# Reading a nanobody interface, variant by variant

The starting design is a 126-residue nanobody set against a Nocardia protein containing a resolvase/invertase-type recombinase catalytic domain. Every structure and outcome here is a computed prediction, with no measured affinity behind it.

Target: MTFLALGYLRTDVSRQQREWDEARIRSLARRLGYDLADTIACDADDPVQVQRLMETVHELDVEAVIVPTADHFDEHTVPAELIKVTDVITVAPEQTFARWSTGALPRHD

Starting design: EVQLLESGGGLVQAGDSLRLSCAASGRTDSIYATGWFRQAPGKEREFVAAIKRPGGSTYYADSVKGRFTISRDNAKNTVYLQMNSLKPEDTAIYYCAARLGGSGGYIDGEDGYNYWGQGTQVTVSS

Modelled complex:
Amino acid sequence: MTFLALGYLRTDVSRQQREWDEARIRSLARRLGYDLADTIACDADDPVQVQRLMETVHELDVEAVIVPTADHFDEHTVPAELIKVTDVITVAPEQTFARWSTGALPRHD
Amino acid sequence: EVQLLESGGGLVQAGDSLRLSCAASGRTDSIYATGWFRQAPGKEREFVAAIKRPGGSTYYADSVKGRFTISRDNAKNTVYLQMNSLKPEDTAIYYCAARLGGSGGYIDGEDGYNYWGQGTQVTVSS
Repeated sequence: MTFLALGYLRTDVSRQQREWDEARIRSLARRLGYDLADTIACDADDPVQVQRLMETVHELDVEAVIVPTADHFDEHTVPAELIKVTDVITVAPEQTFARWSTGALPRHD
Repeated sequence: EVQLLESGGGLVQAGDSLRLSCAASGRTDSIYATGWFRQAPGKEREFVAAIKRPGGSTYYADSVKGRFTISRDNAKNTVYLQMNSLKPEDTAIYYCAARLGGSGGYIDGEDGYNYWGQGTQVTVSS
């Protein structure tokens, strides 16, 4: 049995580096032991980016969302509502935001 | 489908170290995370530590951070809890628990863990 992950990026953040960002998401997923189901790319103006991401997380039962950096989210911050339903992993810096019962973001040591 | 067996509990003095083991059998490839919980007399069961299989990330309750270390031996399907600098308030029954893949609960929430061991007693005297 493998554990599924979903990649996520914003095209306006990746810009000319989109292929590189997709490759490093795939590379990290493989190294950590996730099976990468897909990478979702969104435009800057999509008003339901995180909500659609959360729906896909639920539909596919993924254990983690992998993003190149936190800059791919509004306010350059991993959204609390996303962490409540799945782990979130940034590639650079490499960091895991695990689900936590209080909604707090535990620091990974 | 998954069985967990704790071992390593016992009676020790304050300041001592103790290592607990949680051996898993059955469909161990389905385990996404393994956690330790503890229950002291007259108290609710509380989260202690967990380790996630992908990437090996570790998580600790504030009360044990810096003193306890969780680790995993994939070859033996065993998770360890190294408990250093033990205090009388660490006295409890320690339970191992396994969380399967798929949509689940929180890493520190009991409801996210599908399989439980029967517990091992740790007693720390002054």

Numbering runs sequentially along each chain, without an antibody scheme. Target residues are marked as such, and all others are the binder's.

Of the three binding loops, CDR1 and CDR2 sit around target Phe3, Tyr34 and Asp87. CDR3 runs along the target loop from Arg99 to Ser101, and framework Phe47 rests on target Trp100. Each variant is made from, and compared with, the best design so far.

## 1. Tyr32→Phe + Lys52→His

Tyr32 in CDR1 packs against target Phe3 and Glu63 and hydrogen-bonds to target Tyr34 and Asp87. Lys52 in CDR2 bonds to the same tyrosine and forms a salt bridge with the aspartate. What do these substitutions mean for engagement?

Result: Probably weaker engagement. Phe32 still packs but has no hydroxyl to bond with, and His52 keeps only a hydrogen bond to target Asp87. The thinner polar network may be the cost.

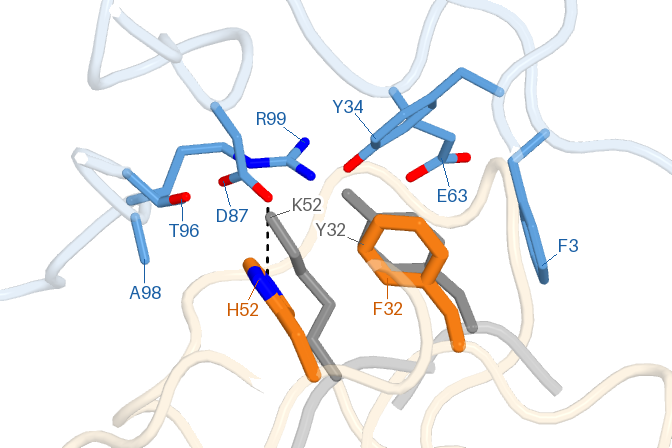
Tyr32→Phe + Lys52→His near target Phe3, Tyr34, Glu63 and Asp87, with old side chains gray, new ones orange and target residues blue. Only one of the repeated predictions is pictured each time, with dashes for its possible hydrogen bonds; a bond that most other predictions lack is treated as absent in the text.

## 2. Lys52→Ile + Ser57→Pro

Lys52 holds its salt bridge to target Asp87, while Ser57 in CDR2 only grazes target Thr96. Does this pair damage the interface?

Result: No, it likely benefits binding, and it becomes the best design so far. Ile52 makes little contact, but Pro57 packs against target Thr96, and Tyr59 gains a hydrogen bond to that residue's backbone. Proline may steady the loop, and the salt bridge appears dispensable.

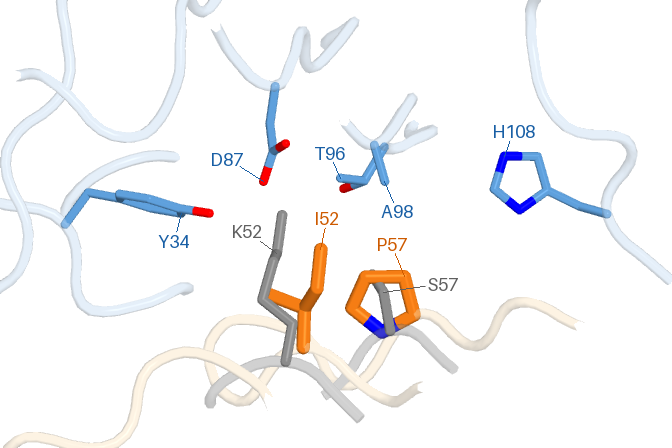
Lys52→Ile + Ser57→Pro near target Tyr34, Asp87 and Thr96.

## 3. Tyr32→Met + Gly55→Trp

Tyr32 both packs and hydrogen-bonds, while Gly55 in CDR2 brushes target Leu32. What is the expected outcome?

Result: Probably much diminished binding. No reliable pose emerges. Methionine lacks the ring and hydroxyl, and tryptophan may crowd CDR2.

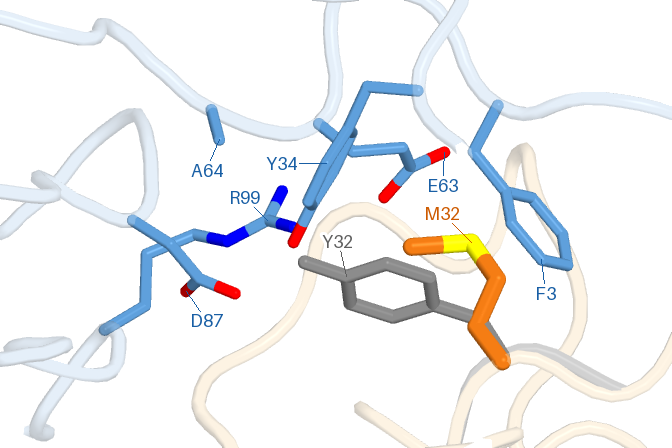
Tyr32→Met, laid onto the earlier design's pose, near target Phe3, Tyr34 and Asp87.

## 4. Gly101→Glu + Ile107→Ala

In CDR3, Gly101 skims target Phe3 and Glu63. Ile107 lies against target Ala98 and Trp100 and pairs backbones with target Arg99. Is this variant a weaker binder?

Result: Yes, it is predicted to be far weaker. Ala107 keeps the backbone bond but loses the packing, plausibly leaving a hydrophobic gap. Glu101 reaches target Phe3 but may bring its charge too near target Glu63.

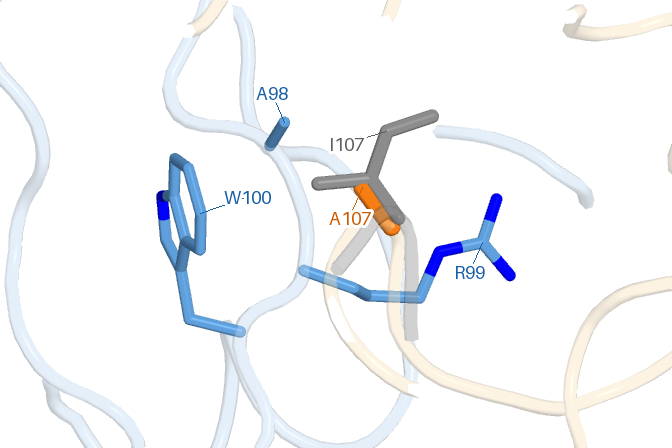
Ile107→Ala near target Ala98, Arg99 and Trp100.

## 5. Tyr32→Asn + Gly102→Arg

Both positions meet target Glu63, Tyr32 by packing and CDR3's Gly102 through a backbone hydrogen bond. How does engagement respond?

Result: Probably much weaker engagement, with no dependable placement. Arginine might seem a natural partner for glutamate, but any benefit may be outweighed by losing the aromatic ring or glycine's flexibility.

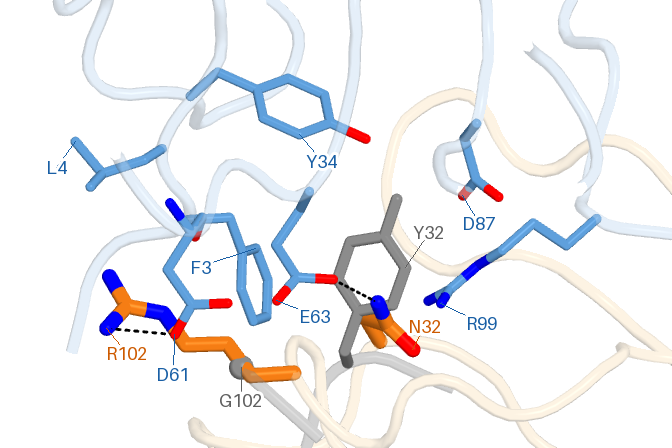
Tyr32→Asn + Gly102→Arg near target Phe3, Tyr34, Glu63 and Asp87.

## 6. Tyr32→Ile + Ile107→Glu

Tyr32 rests on target Phe3, and Ile107 on target Trp100. Does replacing them harm the interface?

Result: Yes, binding likely suffers badly, and the pose is uncertain. Isoleucine cannot supply tyrosine's hydrogen bonds, and glutamate is presumably a poor match for a hydrophobic patch.

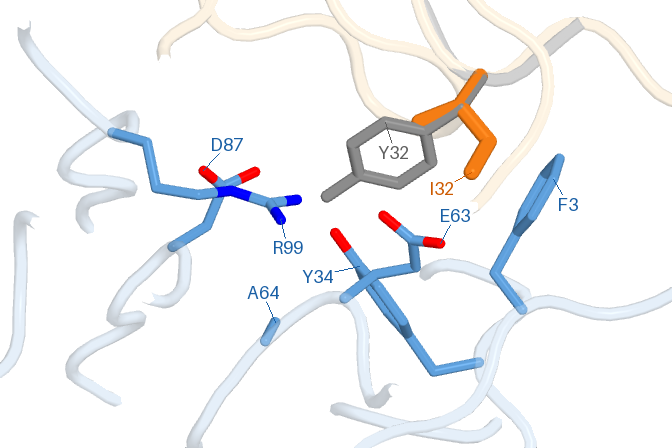
Tyr32→Ile, laid onto the earlier design's pose, near target Phe3, Tyr34 and Asp87.

## 7. Tyr32→His + Arg99→Lys

Tyr32 bonds to target Tyr34 and Asp87, while the binder's Arg99, in CDR3, sits near the like-charged target Arg99. What should we expect?

Result: Probably diminished binding. His32 preserves some packing and the bond to target Tyr34, but misses target Asp87, perhaps because it is shorter. Lys99 finds no lasting contact.

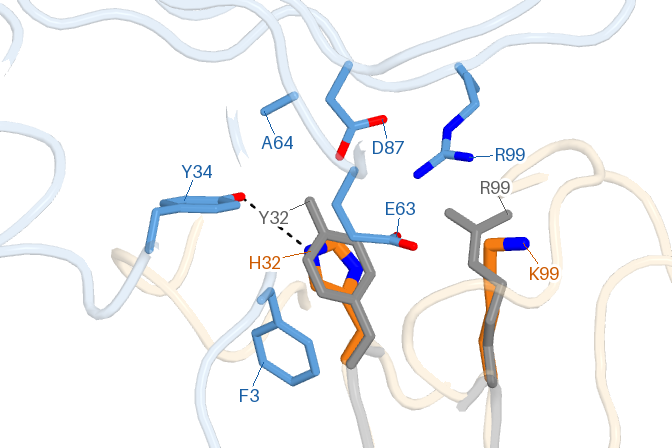
Tyr32→His + Arg99→Lys near target Tyr34, Asp87 and Arg99.

## 8. Pro54→Phe + Gly101→Leu

Pro54 in CDR2 nestles against target Phe3, Leu32 and Tyr34, and Gly101 lightly touches target Phe3. Do these substitutions weaken the binder?

Result: Yes, severely, in the prediction. The pose shifts: Phe54 retains only target Leu32, Leu101 settles on target Phe3, Gly33 and Tyr34, and Tyr32 loses its hold on both aromatics. The added bulk seems to displace existing contacts.

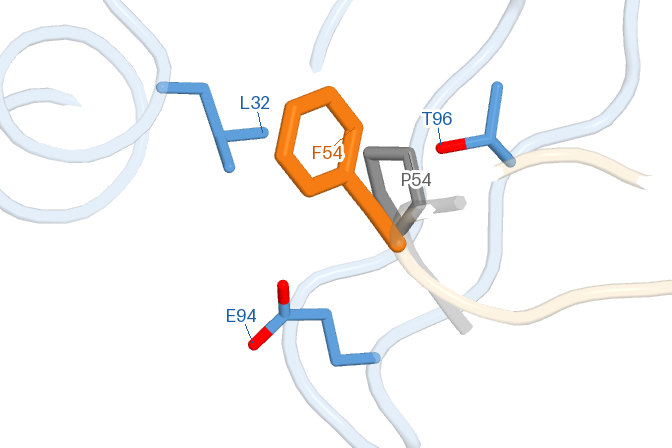
Pro54→Phe near target Leu32, Glu94 and Thr96, with the old binder laid onto the new pose.

## 9. Tyr32→Asn + Gly101→Lys

Tyr32 and Gly101 both border target Phe3 and Glu63, the glycine only loosely. What follows for engagement?

Result: Probably much weaker engagement. Asn32 bonds to target Glu63, Lys101 to the backbone of target Thr2, and the binder's Arg99 gains a salt bridge with target Asp87. These apparently cannot compensate for losing tyrosine's contacts and glycine's compactness.

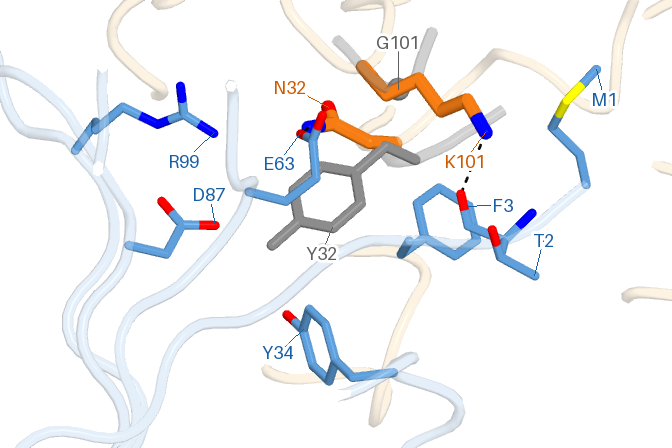
Tyr32→Asn + Gly101→Lys near target Thr2, Phe3, Glu63 and Asp87.

## 10. Pro57→Gln + Gly101→Ile

Pro57 leans on target Thr96, and Gly101 makes only glancing contact with target Phe3. Does the interface suffer?

Result: Yes, binding likely suffers. Gln57 adds a hydrogen bond to target His108 and Ile101 packs against target Met1 and Phe3, though Pro54 leaves target Leu32. The contacts offer no clear explanation; loop shape may matter more.

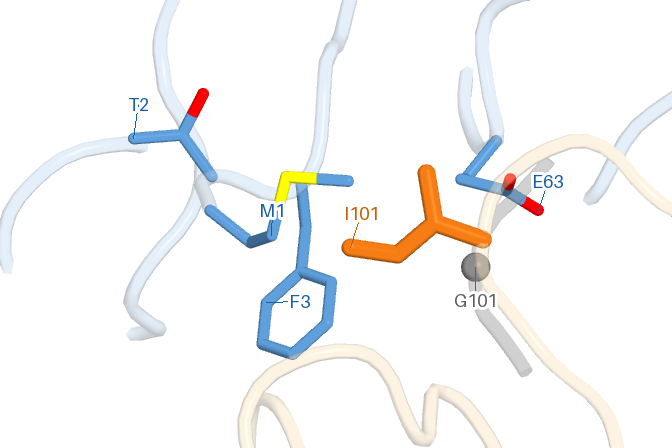
Gly101→Ile near target Met1, Phe3 and Glu63.

## 11. Tyr32→His + Arg53→Met

Tyr32 bonds to target Tyr34 and Asp87, whereas Arg53 in CDR2 just brushes target Phe3. What outcome is expected?

Result: Probably much diminished binding, without a trustworthy pose. Losing tyrosine is the natural suspect, but histidine kept a pose in variant 7, so the combination may matter.

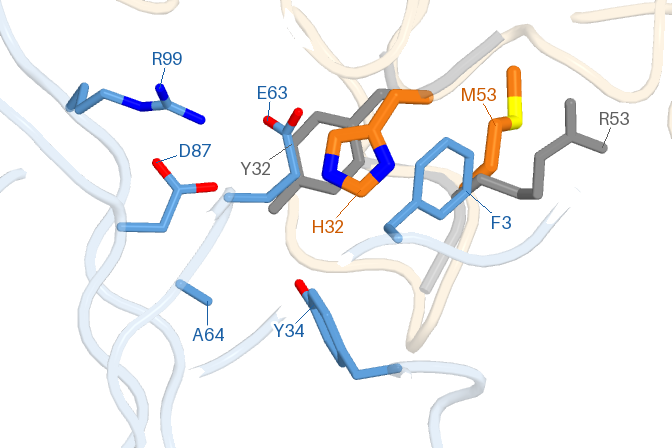
Tyr32→His + Arg53→Met, laid onto the earlier design's pose, near target Phe3, Tyr34 and Asp87.

## 12. Ile31→Tyr + Arg99→Glu

Ile31 in CDR1 grazes target Phe3, and the binder's Arg99 faces target Arg99. Does this pair make a weaker binder?

Result: Yes, a far weaker one is predicted, with no convincing placement. Reversing the charge looks attractive, but target Glu63 and Asp87 are also nearby and could repel glutamate. The bulkier Tyr31 could equally be responsible.

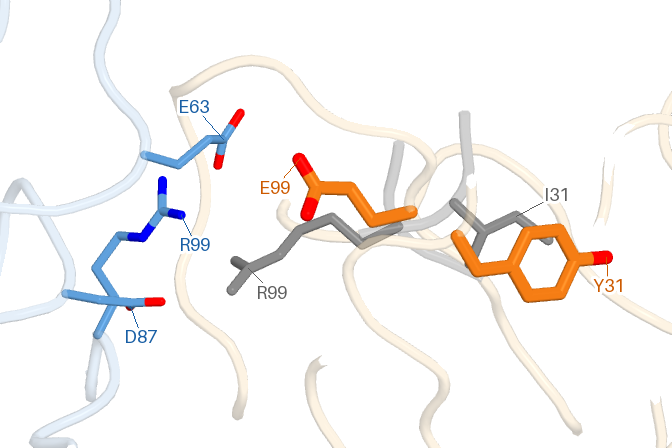
Ile31→Tyr + Arg99→Glu near target Glu63, Asp87 and Arg99.

## 13. Pro54→Ile + Gly101→Val

Pro54 fits against target Phe3, Leu32 and Tyr34, with Gly101 also beside target Phe3. What happens to engagement?

Result: Probably much weaker engagement, and the pose is unresolved. Proline restricts the backbone and glycine frees it, so branched replacements may distort either loop.

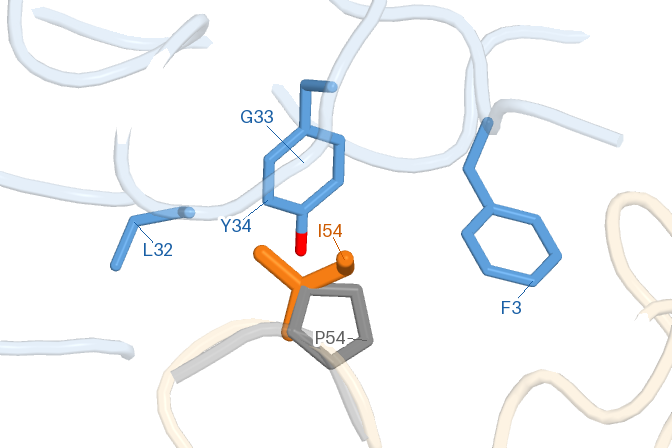
Pro54→Ile, laid onto the earlier design's pose, near target Phe3, Leu32 and Tyr34.

## 14. Asp29→Asn + Arg99→Gln

Asp29 in CDR1 skims target Met1 and Phe3, and the binder's Arg99 lies near target Arg99. Does neutralizing both damage the interface?

Result: No, binding likely holds about level, and the best design so far stands. Both new residues touch the target only faintly, suggesting that neither charge matters much, unless their effects cancel.

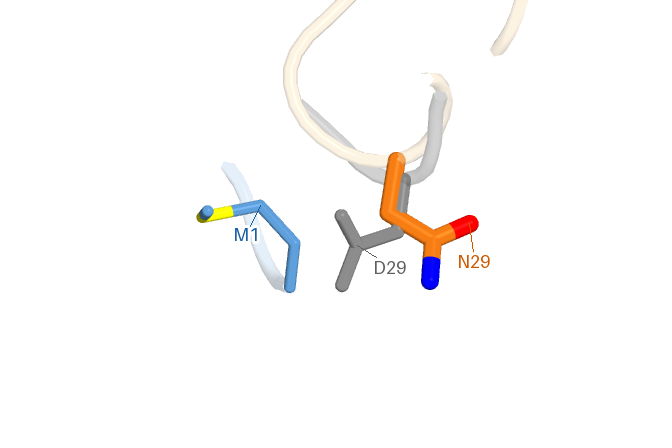
Asp29→Asn near target Met1.

## 15. Tyr106→Thr + Asp108→Leu

In CDR3, Tyr106 spreads across target Lys84, Arg99, Trp100 and Ser101, while Asp108 hydrogen-bonds to target Trp100 and Ser101. What is the likely effect?

Result: Probably much diminished binding. Thr106 covers less surface, and Leu108 trades the hydrogen bonds for packing against target Pro106. Phe47 and Tyr59 lose target Trp100 and Ile107 loses its backbone bond, suggesting that these contacts depend on one another.

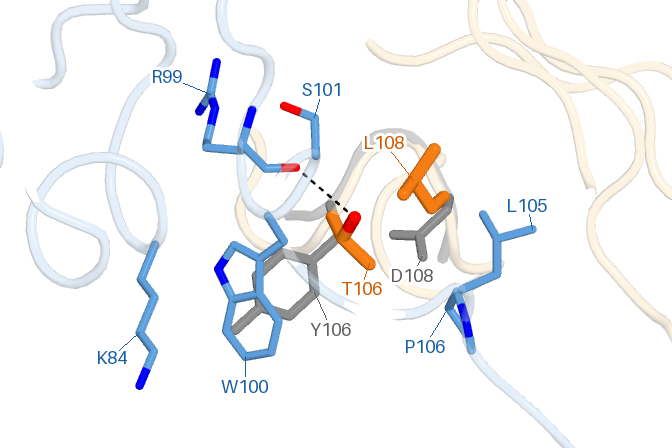
Tyr106→Thr + Asp108→Leu near target Lys84, Arg99, Trp100 and Ser101.

## 16. Gly101→Trp + Gly104→Gln

These CDR3 glycines make slight contact, Gly101 with target Phe3 and Glu63, and Gly104 with target Arg99. Is the variant weaker?

Result: Yes, far weaker by prediction, with no credible pose. Position 101 again seems to have trouble accepting a side chain, although glutamine's share is unknown.

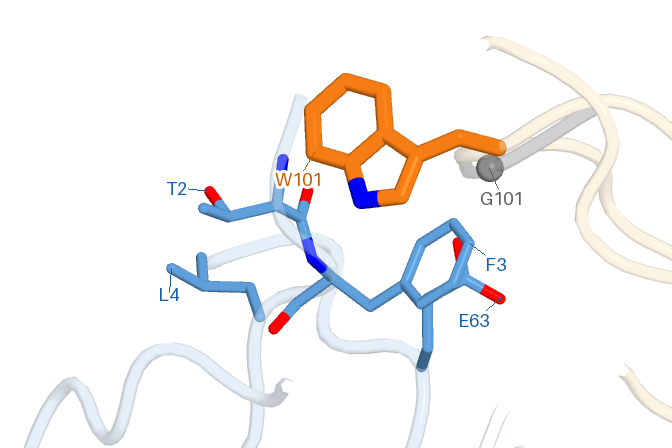
Gly101→Trp near target Thr2, Phe3 and Glu63.

## 17. Arg53→Met + Tyr59→Phe

Arg53 hardly meets target Phe3. Tyr59, also in CDR2, packs against target Ala98, Trp100 and Pro106 and bonds to the backbone of target Thr96. How does engagement change?

Result: Probably stronger engagement, making this the best design so far. Phe59 stays on target Ala98 and Trp100, so the ring seems sufficient without its hydroxyl. Met53 has no stable contact, and the contacts leave the gain unexplained.

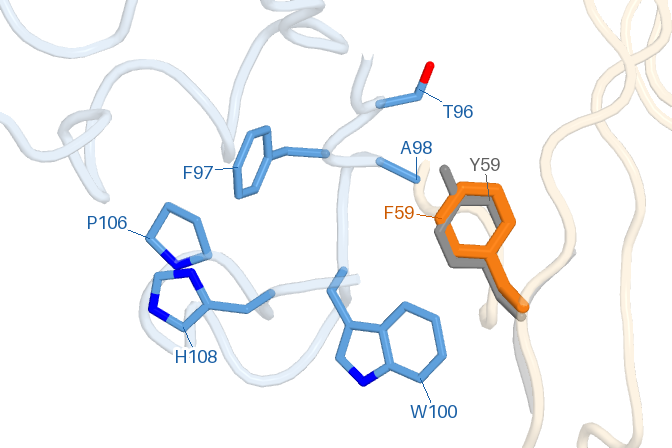
Tyr59→Phe near target Thr96, Ala98, Trp100 and Pro106.

## 18. Ser103→Arg + Gly104→Asn

In CDR3, Ser103 brushes target Glu63 and Gly104 brushes target Arg99. Do these substitutions hurt the interface?

Result: No, they likely benefit binding, and both are carried forward. Arg103 only grazes target Arg99 and Asn104 makes no persistent contact, so any benefit is probably indirect, perhaps through loop shape.

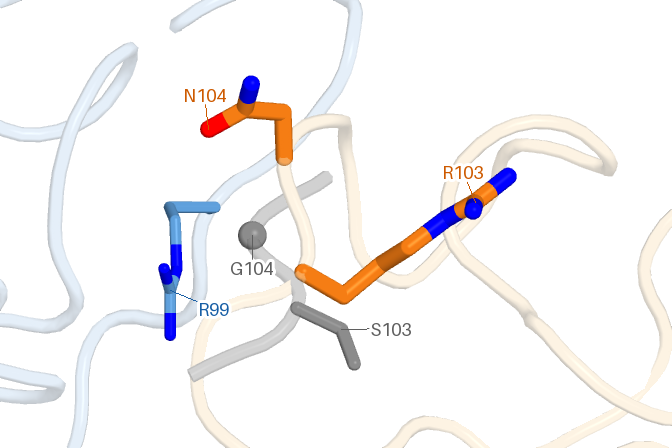
Ser103→Arg + Gly104→Asn near target Arg99.

## 19. Tyr32→Ile + Ile52→Tyr

Tyr32 bonds to target Tyr34 and Asp87, both of which Ile52 touches only lightly. What is expected when the residues trade places?

Result: Probably much diminished binding. Tyr52 takes over a bond to target Asp87 and Ile32 packs against target Phe3 and Glu63, but neither holds target Tyr34. Tyrosine's value apparently depends on where it sits.

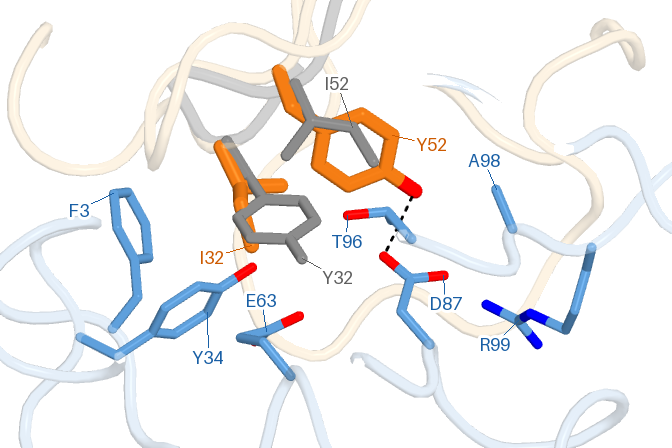
Tyr32→Ile + Ile52→Tyr near target Phe3, Tyr34, Glu63 and Asp87.

## What this target wants

The best design overall is variant 18, carrying Lys52→Ile + Arg53→Met + Ser57→Pro + Tyr59→Phe + Ser103→Arg + Gly104→Asn. It is predicted to bind far better than the start, with a confidently modelled interface.

Final design: EVQLLESGGGLVQAGDSLRLSCAASGRTDSIYATGWFRQAPGKEREFVAAIIMPGGPTFYADSVKGRFTISRDNAKNTVYLQMNSLKPEDTAIYYCAARLGGRNGYIDGEDGYNYWGQGTQVTVSS

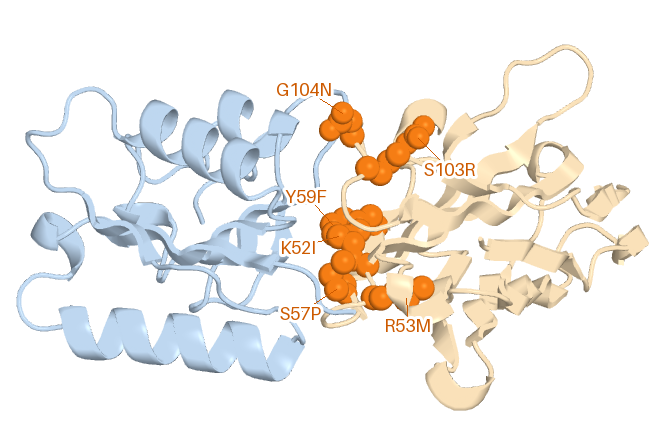
The whole final complex, with the target pale blue, the binder pale orange and side chains that differ from the start as orange spheres.

Because the substitutions came in pairs, lessons about single positions are inferences. The predictions favor tyrosine at binder position 32, its ring against target Phe3, Tyr34 and Glu63 and its hydroxyl bonding to target Tyr34 and Asp87. Nearby, they favor compact Pro54 and glycines at 55, 101 and 102. Every variant that replaces Tyr32 or Gly101 fares worse.

Around target Trp100, they favor hydrophobic packing from Phe47, Phe59, Tyr106 and Ile107, with Pro57 on target Thr96. Ile107 pairs backbones with target Arg99, and Asp108 supplies hydrogen bonds to target Ser101.

The lightly engaged binder positions 52, 53, 103 and 104 have room for change, with Ile, Met, Arg and Asn the favored combination. The predictions argue against adding bulk beside target Phe3, shrinking or charging Ile107, and giving up the packing around target Trp100 for new contacts elsewhere.